# Interface edits in a minibinder against a MarR family regulator

The target was a DNA-binding MarR family transcriptional regulator from Pseudomonadota.

Target sequence: MTDSIGFLLNDTARLYRRTLDGMLRDLGMTSLQWRTVARLNREPGMRQSELADLLEVEPITLSRMIDRLADSGMVCRKPDPNDRRAWNLYLTDKTDGLIRQLEAEARRVEDHAFAGLSQDERHVLAGLVERVRANLSRKEAVDA

Starting binder: DEAREELRRELREYREKRRRRRERGDDDEEMDSFEYRIFLSYLYEKFGLGELMSFNEFAALVQ

Structure prediction before any mutation:
């Protein structure tokens, strides 16, 4: 077995996701439910179609969830100013409590996973991982 | 006192809404549970209950 950086990164990601999955199960939420709320919190105003694509779910599945949340006043739909048939989705303040709970649990997982690392070490690690993510996201340049 | 009455009113209104959904035969336990958690989290924050009890204690108390 090789201890390449690639192997370590992949195995670490698997363990990190497993820890998050345990937290989500303890909260009684499906992955789709919390990912929907978390994404809208990060990117307010996403189009419903874009959100369905990003979450990799059928449009009808997301539409049913959004209808329920809108009826309960937890999500607000606003017409897209550039396309009146498109809806931009916003969380309302009724979700603030859930968002704080999700953020607190996410911080608990981070504190556990990064225990023993100094603040400087965490900053260096974050910077290095971001550079790797950028390389993986970028198409190969033809420039030579 | 006014806060306690408002909290009870909010709970009563939510329970009535949930009852109406059940009468329609709209069974979706996963979404019902999710919406309820969002609702209780909202009440917990709105009424500053963190000074008095944990969220889990609050959720158990109102069930």
């Amino acid at each position: 077995m090789t201890d390449s950086i690639g192997f370590l990164l992949n195995d670490t990601a698997r363990l990190y996701r497993r820890t998050l999955d345990g937290m989500l199960r303890d909260l009684g939420m499906t992955s789709l439910q919390w990912r929907t709320v978390a994404r809208l919190n990060r990117e307010p105003g996403m189009r419903q179609s874009e959100l369905a694509d990003l979450l990799e779910v059928e449009p009808i599945t997301l539409s049913r969830m959004i209808d329920r949340l809108a009826d309960s006043g937890m999500v607000c739909r606003k017409p897209d100013p550039n396309d009146r048939r498109a809806w931009n989705l916003y969380l309302t303040d009724k979700t603030d409590g859930l968002i704080r709970q999700l953020e607190a649990e996410a911080r608990r997982v981070e504190d556990h996973a990064f225990a023993g690392l100094s603040q400087d070490e965490r900053h260096v690690l974050a910077g290095l991982v971001e550079r790797v993510r950028a390389n993986l996201s970028r198409k190969e340049a033809v420039d030579a | 006192d006014e806060a306690r009455e408002e909290l009870r009113r909010e709970l009563r209104e939510y329970r009535e809404k949930r009852r109406r959904r059940r009468e329609r035969g709209d069974d979706d336990e996963e979404m019902d549970s999710f919406e309820y958690r969002i609702f209780l989290s909202y009440l917990y924050e709105k009424f500053g209950l963190g000074e008095l009890m944990s969220f889990n204690e609050f959720a158990a108390l109102v069930q």

All structures and outcomes below were computed, and none was tested experimentally.

## The inner face of the binder's second helix

Adding Phe34→Leu + Arg37→Tyr + Glu45→Met to the starting binder was predicted to make binding much weaker. Phe34 had rested against target Met29, Gln33, Val37, Leu69 and Leu98, while Arg37 hydrogen-bonded to target Gln101 and Glu45 formed a salt bridge with target Arg100. The mutant could not be placed reliably, perhaps because it shrank a central side chain and removed two charges at once.

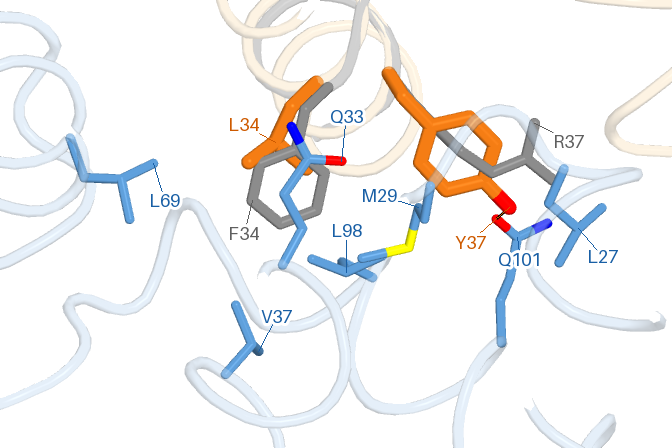
Binder edits Phe34→Leu + Arg37→Tyr near target Met29, Leu98 and Gln101, with old side chains in gray, new ones in orange and target residues in blue. Each close-up shows one of several predicted models, with close polar atoms joined by dashes; the text goes by what most predictions agree on, which may be fewer bonds.

Scoring Met31→Asp + Ser41→Gln + Tyr42→Phe suggested far poorer binding. Met31 had lain against target Met65, Arg68 and Leu69, Ser41 had hydrogen-bonded to target Gln101, and Tyr42 had leaned on target Lys94. No dependable complex emerged. A carboxylate beside methionine and leucine is costly to strip of water, making Asp31 a plausible, though unproven, cause.

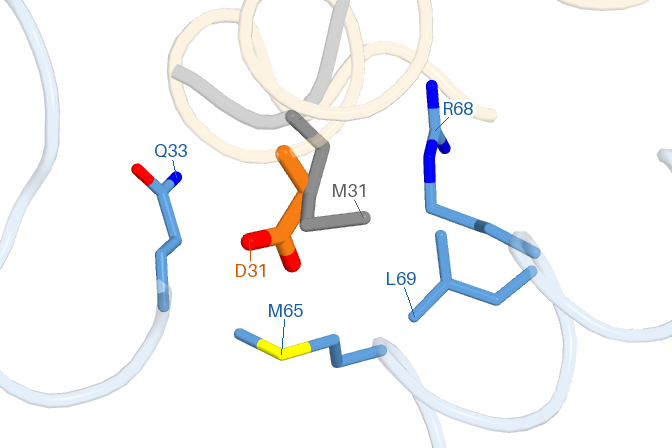
Met31→Asp beside target Met65, Arg68 and Leu69.

Next came Lys17→Glu + Arg21→Gln + Phe34→Tyr, which sharply lowered predicted affinity and left the binding mode unresolved. On the binder's first helix, Lys17 had hydrogen-bonded to the backbone of target Asp71, and Arg21 had paired with its side chain. Glu17 may have repelled that aspartate, while Tyr34 would have brought a hydroxyl into largely nonpolar surroundings.

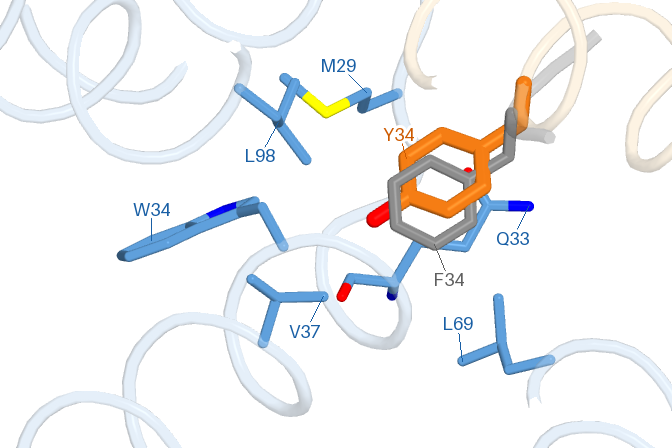
Phe34→Tyr, overlaid on the earlier pose, among target Met29, Val37, Leu69 and Leu98.

## The surface around target Ser72 and Met74

Adding Asp28→Glu + Glu35→Asp + Phe39→Trp was expected to weaken binding greatly. The binder's loop residue Asp28 had paired with target Arg64. Glu35 had bridged to target Arg68, hydrogen-bonded to Ser72 and touched Met74, which binder Phe39 only grazed. With no trustworthy pose, the shorter reach of Asp35 and the bulk of Trp39 remained only possible explanations.

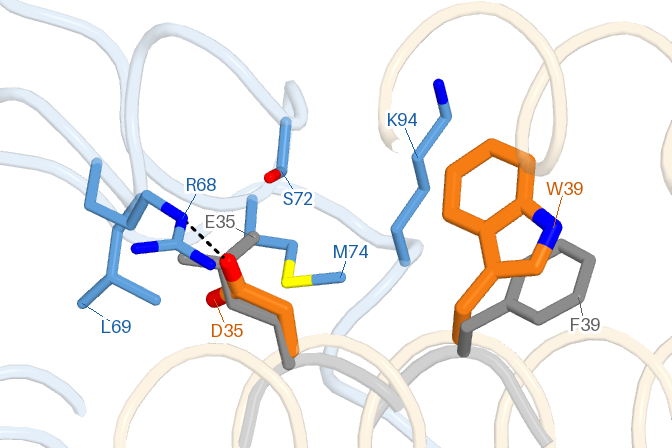
Glu35→Asp + Phe39→Trp near target Arg68, Ser72 and Met74.

Scoring Lys17→Met + Glu35→Asp + Phe39→Leu suggested poorer binding. Asp35 kept the hydrogen bond to target Ser72 but lost target Arg68 and Met74, consistent with a side chain one carbon too short. Met17 traded its backbone hydrogen bond for packing on target Asp71 and Ser72, and Leu39 remained marginal. Binder Arg21 and Asp26 gained polar contacts with target Arg68, apparently too little to compensate, and binder Arg37 slipped off target Leu27.

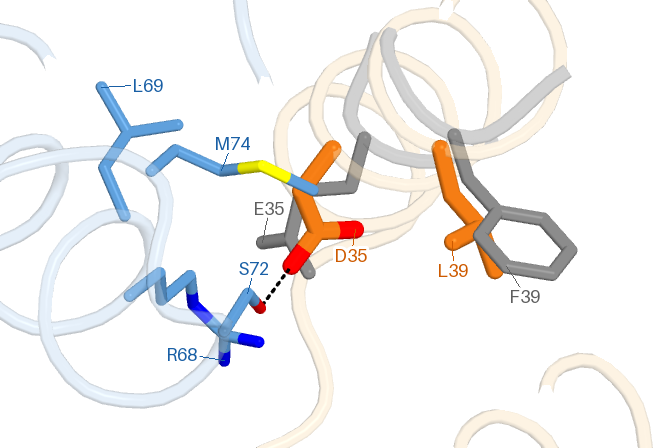
Glu35→Asp + Phe39→Leu beside target Arg68, Leu69, Ser72 and Met74.

With Glu30→Asp + Ile38→Met + Leu61→Glu, computed affinity fell steeply and no clear complex formed. Glu30 had touched target Thr30 and hydrogen-bonded through its backbone to target Gln33, while Leu61 had no stable partner on the target. Ile38 had fitted among target Met74, Thr95 and Leu98, where a longer, unbranched methionine may have sat less well.

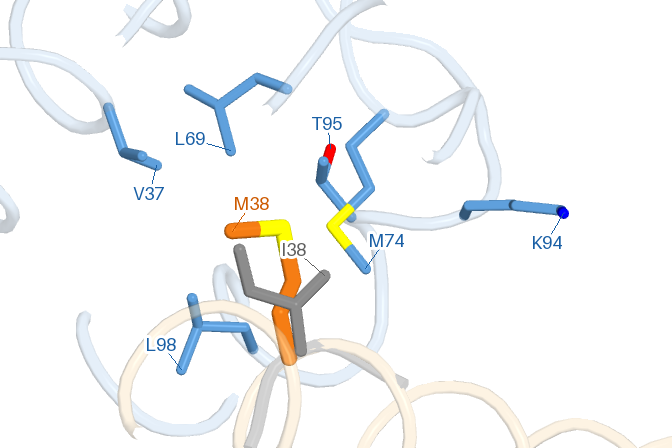
Ile38→Met among target Met74, Thr95 and Leu98.

## The edge along target Gly97 and Gln101

Adding Lys17→Trp + Ser41→Leu + Leu43→Val was predicted to make binding tighter. Leu41 gave up serine's hydrogen bond to target Gln101 but packed against target Gly97, Leu98 and Gln101. Glycine leaves a helix surface open, which leucine plausibly covered better. Trp17 lay on target Asp71 and Ser72, and Val43 made no lasting contact with the target. Binder Arg21 and Asp26 also gained polar contacts with target Arg68, although binder Arg37 left target Leu98. No edit could be credited alone, and all three were carried forward as the current lead.

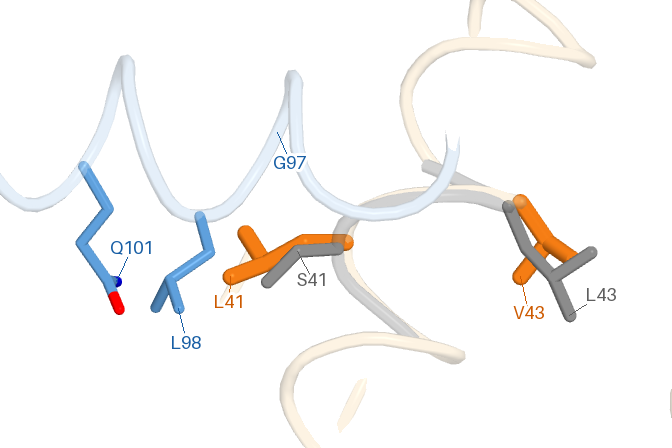
Ser41→Leu + Leu43→Val, with target Gly97, Leu98 and Gln101.

Scoring Glu35→Trp + Arg37→Gln + Leu41→Phe suggested far poorer binding than the current lead's, without a credible pose. Trp35 could not retain the salt bridge to target Arg68. Gln37 was shorter than the arginine, which had spanned from the backbone of target Leu27 past Met29 to Gln101. Rigid rings at binder positions 35 and 41 may also have crowded the interface.

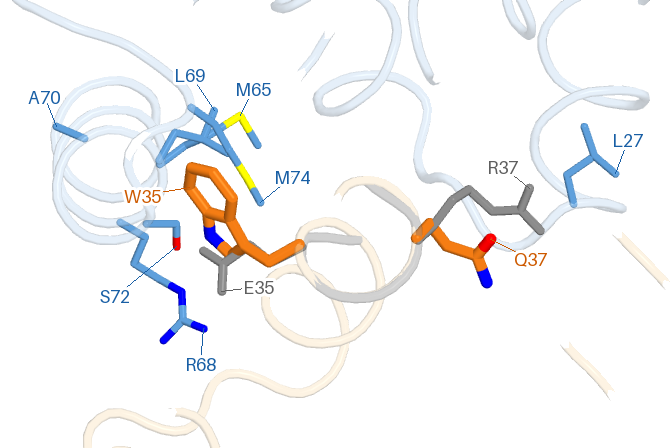
Glu35→Trp + Arg37→Gln, overlaid on the earlier pose, near target Leu27, Arg68 and Met74.

Trp17→Arg + Arg37→His + Phe55→Glu left predicted affinity about level with the current lead, which was retained. Arg17 packed on target Asp71 and Ser72 as tryptophan had. His37 lost target Leu27 but kept Met29 and the hydrogen bond to Gln101, and Glu55 gave up only a glancing contact with that glutamine. A new salt bridge from binder Glu10 to target Lys94 may have offset losses elsewhere, including that between binder Asp26 and target Arg68.

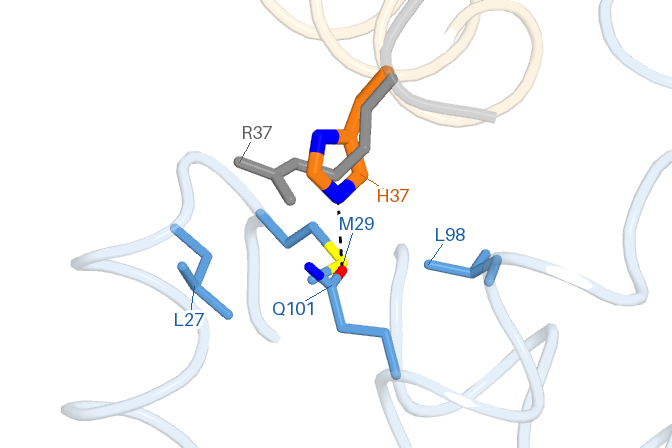
Arg37→His near target Leu27, Met29, Leu98 and Gln101.

Adding Glu30→Ala + Arg37→Asp + Glu45→Val was expected to make binding much weaker. Glu30 had been bonding to target Gln33 through its backbone, which alanine could in principle preserve. Asp37, however, put a short acid beside target Leu27 and Met29, and Val45 could not pair with target Arg100. Either might explain why no reliable placement was found.

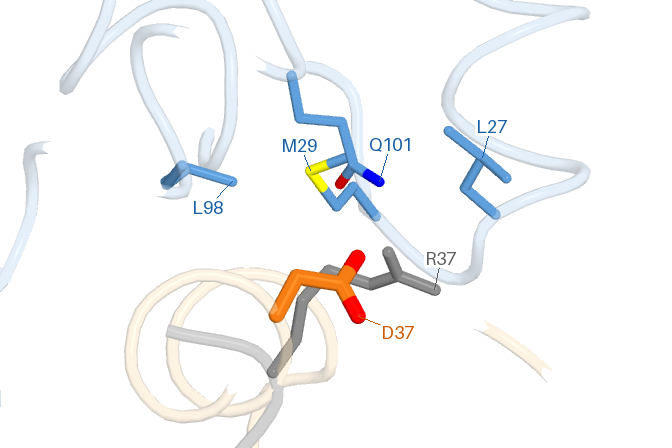
Arg37→Asp, overlaid on the earlier pose, near target Leu27, Met29 and Gln101.

## The patch around target Leu98

Scoring Phe34→Ile + Leu41→Lys + Phe55→Gln suggested a large loss of binding, and the pose was uncertain. Isoleucine lacked the flat ring that had reached target Met29, Val37 and Leu98, and Lys41 brought a charge to the surface at target Gly97 and Leu98. These seemed likelier causes than Gln55, since the preceding change at that position had been tolerated in its combination.

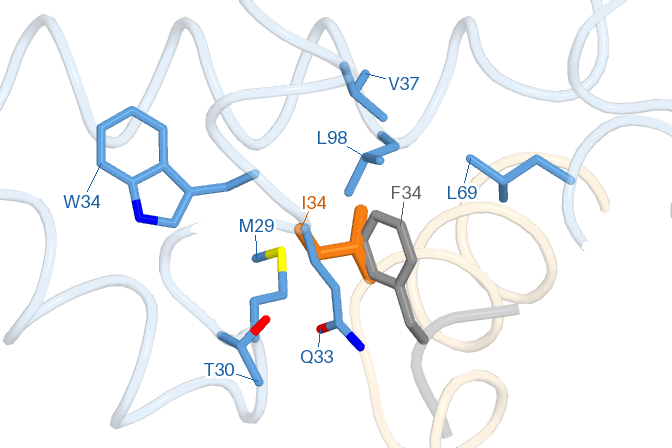
Phe34→Ile, overlaid on the earlier pose, among target Met29, Val37, Leu69 and Leu98.

For Phe34→Asn + Arg37→Ala + Glu45→Asp, modelled affinity was far below the current lead's. Asn34 and Ala37 would have left much of the nonpolar surface around target Leu27, Met29 and Leu98 uncovered. Asp45 kept its charge but had less reach toward target Arg100. No convincing complex was available to test these readings.

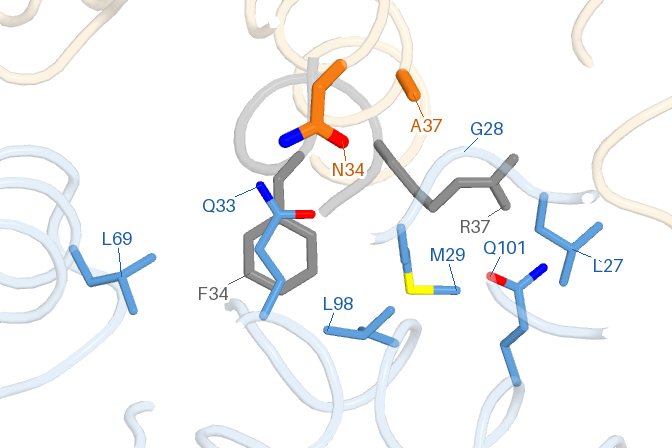
Phe34→Asn + Arg37→Ala, overlaid on the earlier pose, near target Leu27, Met29 and Leu98.

Adding Asp32→Gln + Ile38→His + Leu41→Gln was predicted to weaken binding severely, leaving no well-defined pose. Gln32 removed a charge that had paired with target Arg68. Binder Ile38 and Leu41 had both packed on target Leu98, and their polar replacements probably suited that leucine poorly.

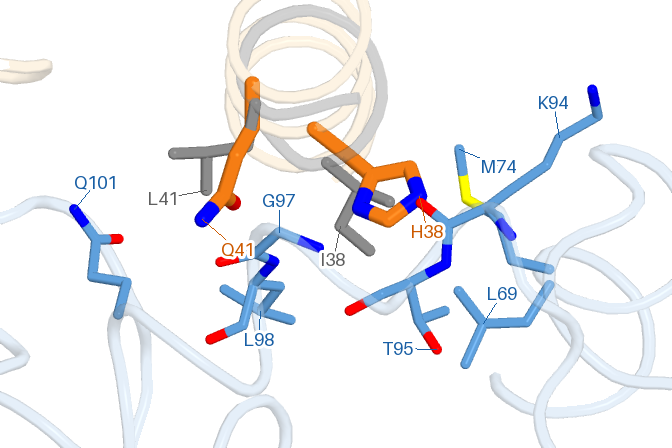
Ile38→His + Leu41→Gln, overlaid on the earlier pose, near target Met74, Gly97 and Leu98.

Scoring Phe34→His + Arg37→Tyr + Tyr42→Phe suggested much poorer binding, again without a settled complex. His34 offered target Met29, Val37 and Leu98 a smaller, more polar ring. Tyr37 may have been too stiff to hydrogen-bond to target Gln101 as arginine and histidine had. Phe42 kept the ring that had rested on target Lys94 but lacked the hydroxyl.

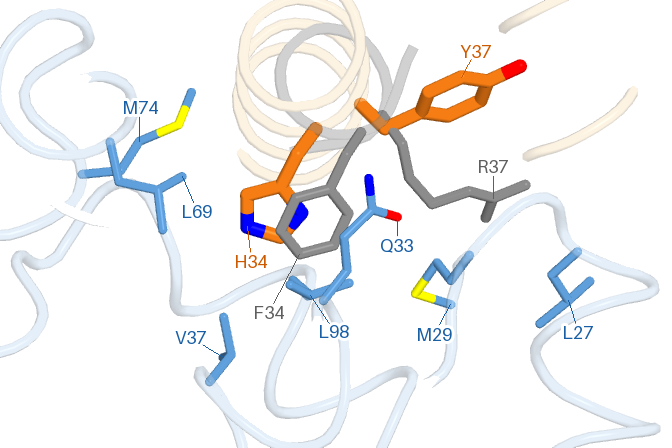
Phe34→His + Arg37→Tyr, overlaid on the earlier pose, near target Leu27, Met29, Val37 and Leu98.

## Target Arg68, Asp71 and the neighbouring surface

Arg21→Val + Ser33→Gln + Glu35→Gln raised predicted affinity relative to the current lead. Gln35 exchanged a salt bridge for hydrogen bonds to target Ser72 and to both the backbone and side chain of target Arg68, while packing on Leu69 and Met74. Unlike a carboxylate, an amide can donate as well as accept hydrogen bonds, which may have suited this site. Val21 lost arginine's polar contacts with target Arg68 and Asp71 but also removed a positive charge from beside Arg68. Binder Trp17 gained a hydrogen bond to target Asp71, binder Phe34 lost target Leu69, and the binder's new Gln33 had no steady target partner. The three edits, whose effects were not separated, entered the current lead together.

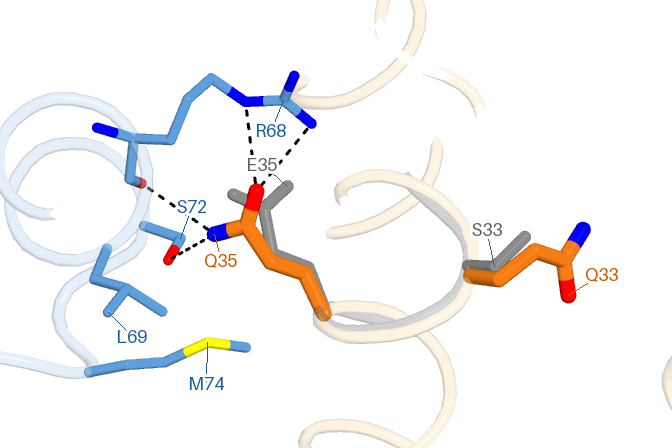
Glu35→Gln + Ser33→Gln, with target Arg68, Leu69, Ser72 and Met74.

Adding Tyr14→Asn + Gln35→Leu + Phe39→Tyr was expected to make binding far weaker, and the mutant had no reliable pose. Tyr14 and Phe39 had merely brushed target Met74. Leu35 resembled glutamine in size but could not make its hydrogen bonds to target Arg68 and Ser72, the most evident candidate for the decline.

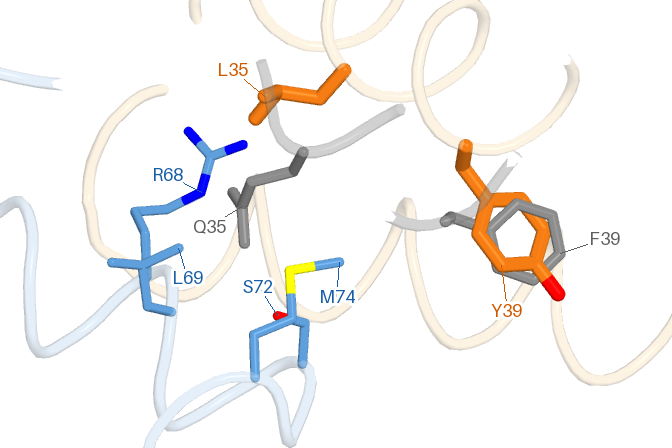
Gln35→Leu + Phe39→Tyr, overlaid on the earlier pose, near target Arg68, Ser72 and Met74.

Scoring Arg24→Asn + Phe34→Met + Ile38→Val suggested much poorer binding. Asn24 could not keep arginine's salt bridge to target Asp71. Met34 and Val38 stayed nonpolar but were smaller than the residues that had flanked target Leu98. The complex was poorly defined, hinting that shape mattered here as well as hydrophobicity.

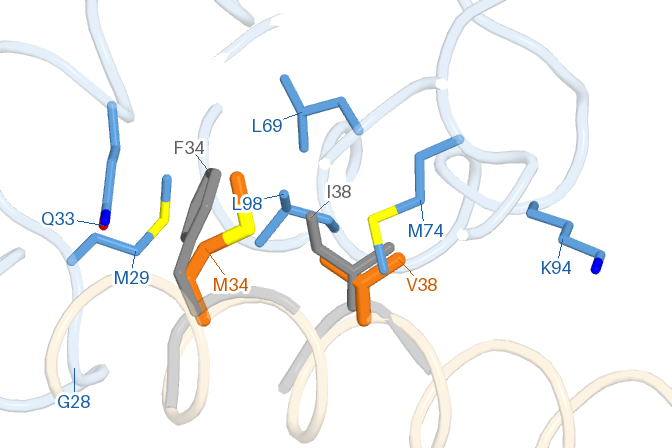
Phe34→Met + Ile38→Val near target Met29, Met74 and Leu98.

With Asp32→Met + Phe34→Tyr + Leu41→Trp, computed affinity dropped markedly and no dependable arrangement was found. Met32 forfeited the charge pairing with target Arg68. Tyr34 and Trp41 both enlarged side chains that had packed on target Leu98, and may have overfilled the space around it.

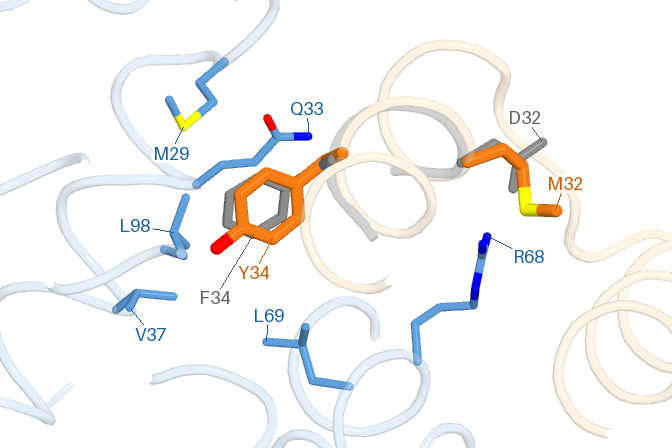
Phe34→Tyr + Asp32→Met, overlaid on the earlier pose, near target Met29, Val37, Arg68 and Leu98.

Adding Arg24→Asn + Tyr42→Phe + Leu52→Asp was predicted to make binding much weaker. Asn24 lost the salt bridge to target Asp71, whereas Phe42 still packed on target Lys94. Binder Met31 withdrew from target Gln33 and Leu69, and binder Asp26 lost its backbone hydrogen bond to target Arg68, although binder Phe34 regained Leu69. These shifts did not clearly account for so large a drop. Asp52, like the leucine before it, had no regular target contact, but it may have disturbed the binder's own fold.

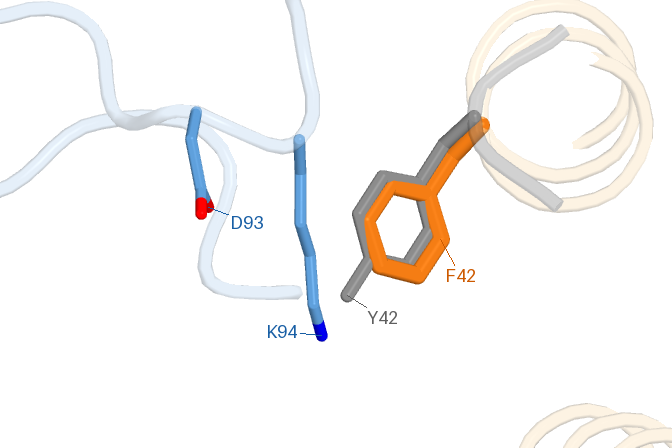
Tyr42→Phe beside target Asp93 and Lys94.

## The interface as a whole

The best design carried Lys17→Trp + Arg21→Val + Ser33→Gln + Glu35→Gln + Ser41→Leu + Leu43→Val. It was predicted to bind far better than the starting binder, with a confidently modelled interface.

Final binder: DEAREELRRELREYREWRRRVRERGDDDEEMDQFQYRIFLLYVYEKFGLGELMSFNEFAALVQ

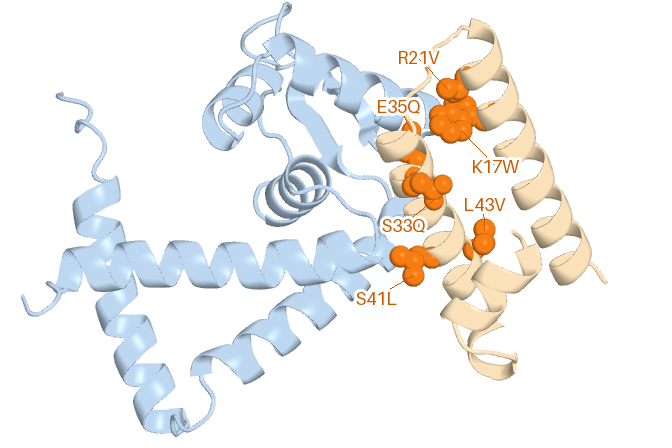
The final complex, with the target in pale blue, the binder in pale orange and side chains differing from the start as orange spheres.

Because edits always came in groups, the preferences at single positions were inferences. The predictions favored a closely fitted nonpolar face on the binder's second helix: Met31 against target Met65 and Leu69, and Phe34, Ile38 and Leu41 around target Leu98. Every mutant that replaced Met31, Phe34, Ile38 or Leu41 fared much worse in the predictions, even when the replacement was conservative.

Around this face, the predictions favored side chains with enough reach to meet polar partners. Binder position 35 did best with glutamine, hydrogen-bonding to target Arg68 and Ser72. Position 37 suited arginine, or histidine in one combination, both of which touched target Met29 and bonded to Gln101. The best design also paired Asp26 and Asp32 with target Arg68, Glu45 with target Arg100 and Arg24 with target Asp71, while Trp17 lay on target Asp71 and Tyr42 on target Lys94.

The predictions argued against polar or charged groups in the nonpolar face, large rings at binder positions 35 and 41, shortening or wholly nonpolar replacements at position 35, and removing the charges at positions 24, 32 and 45.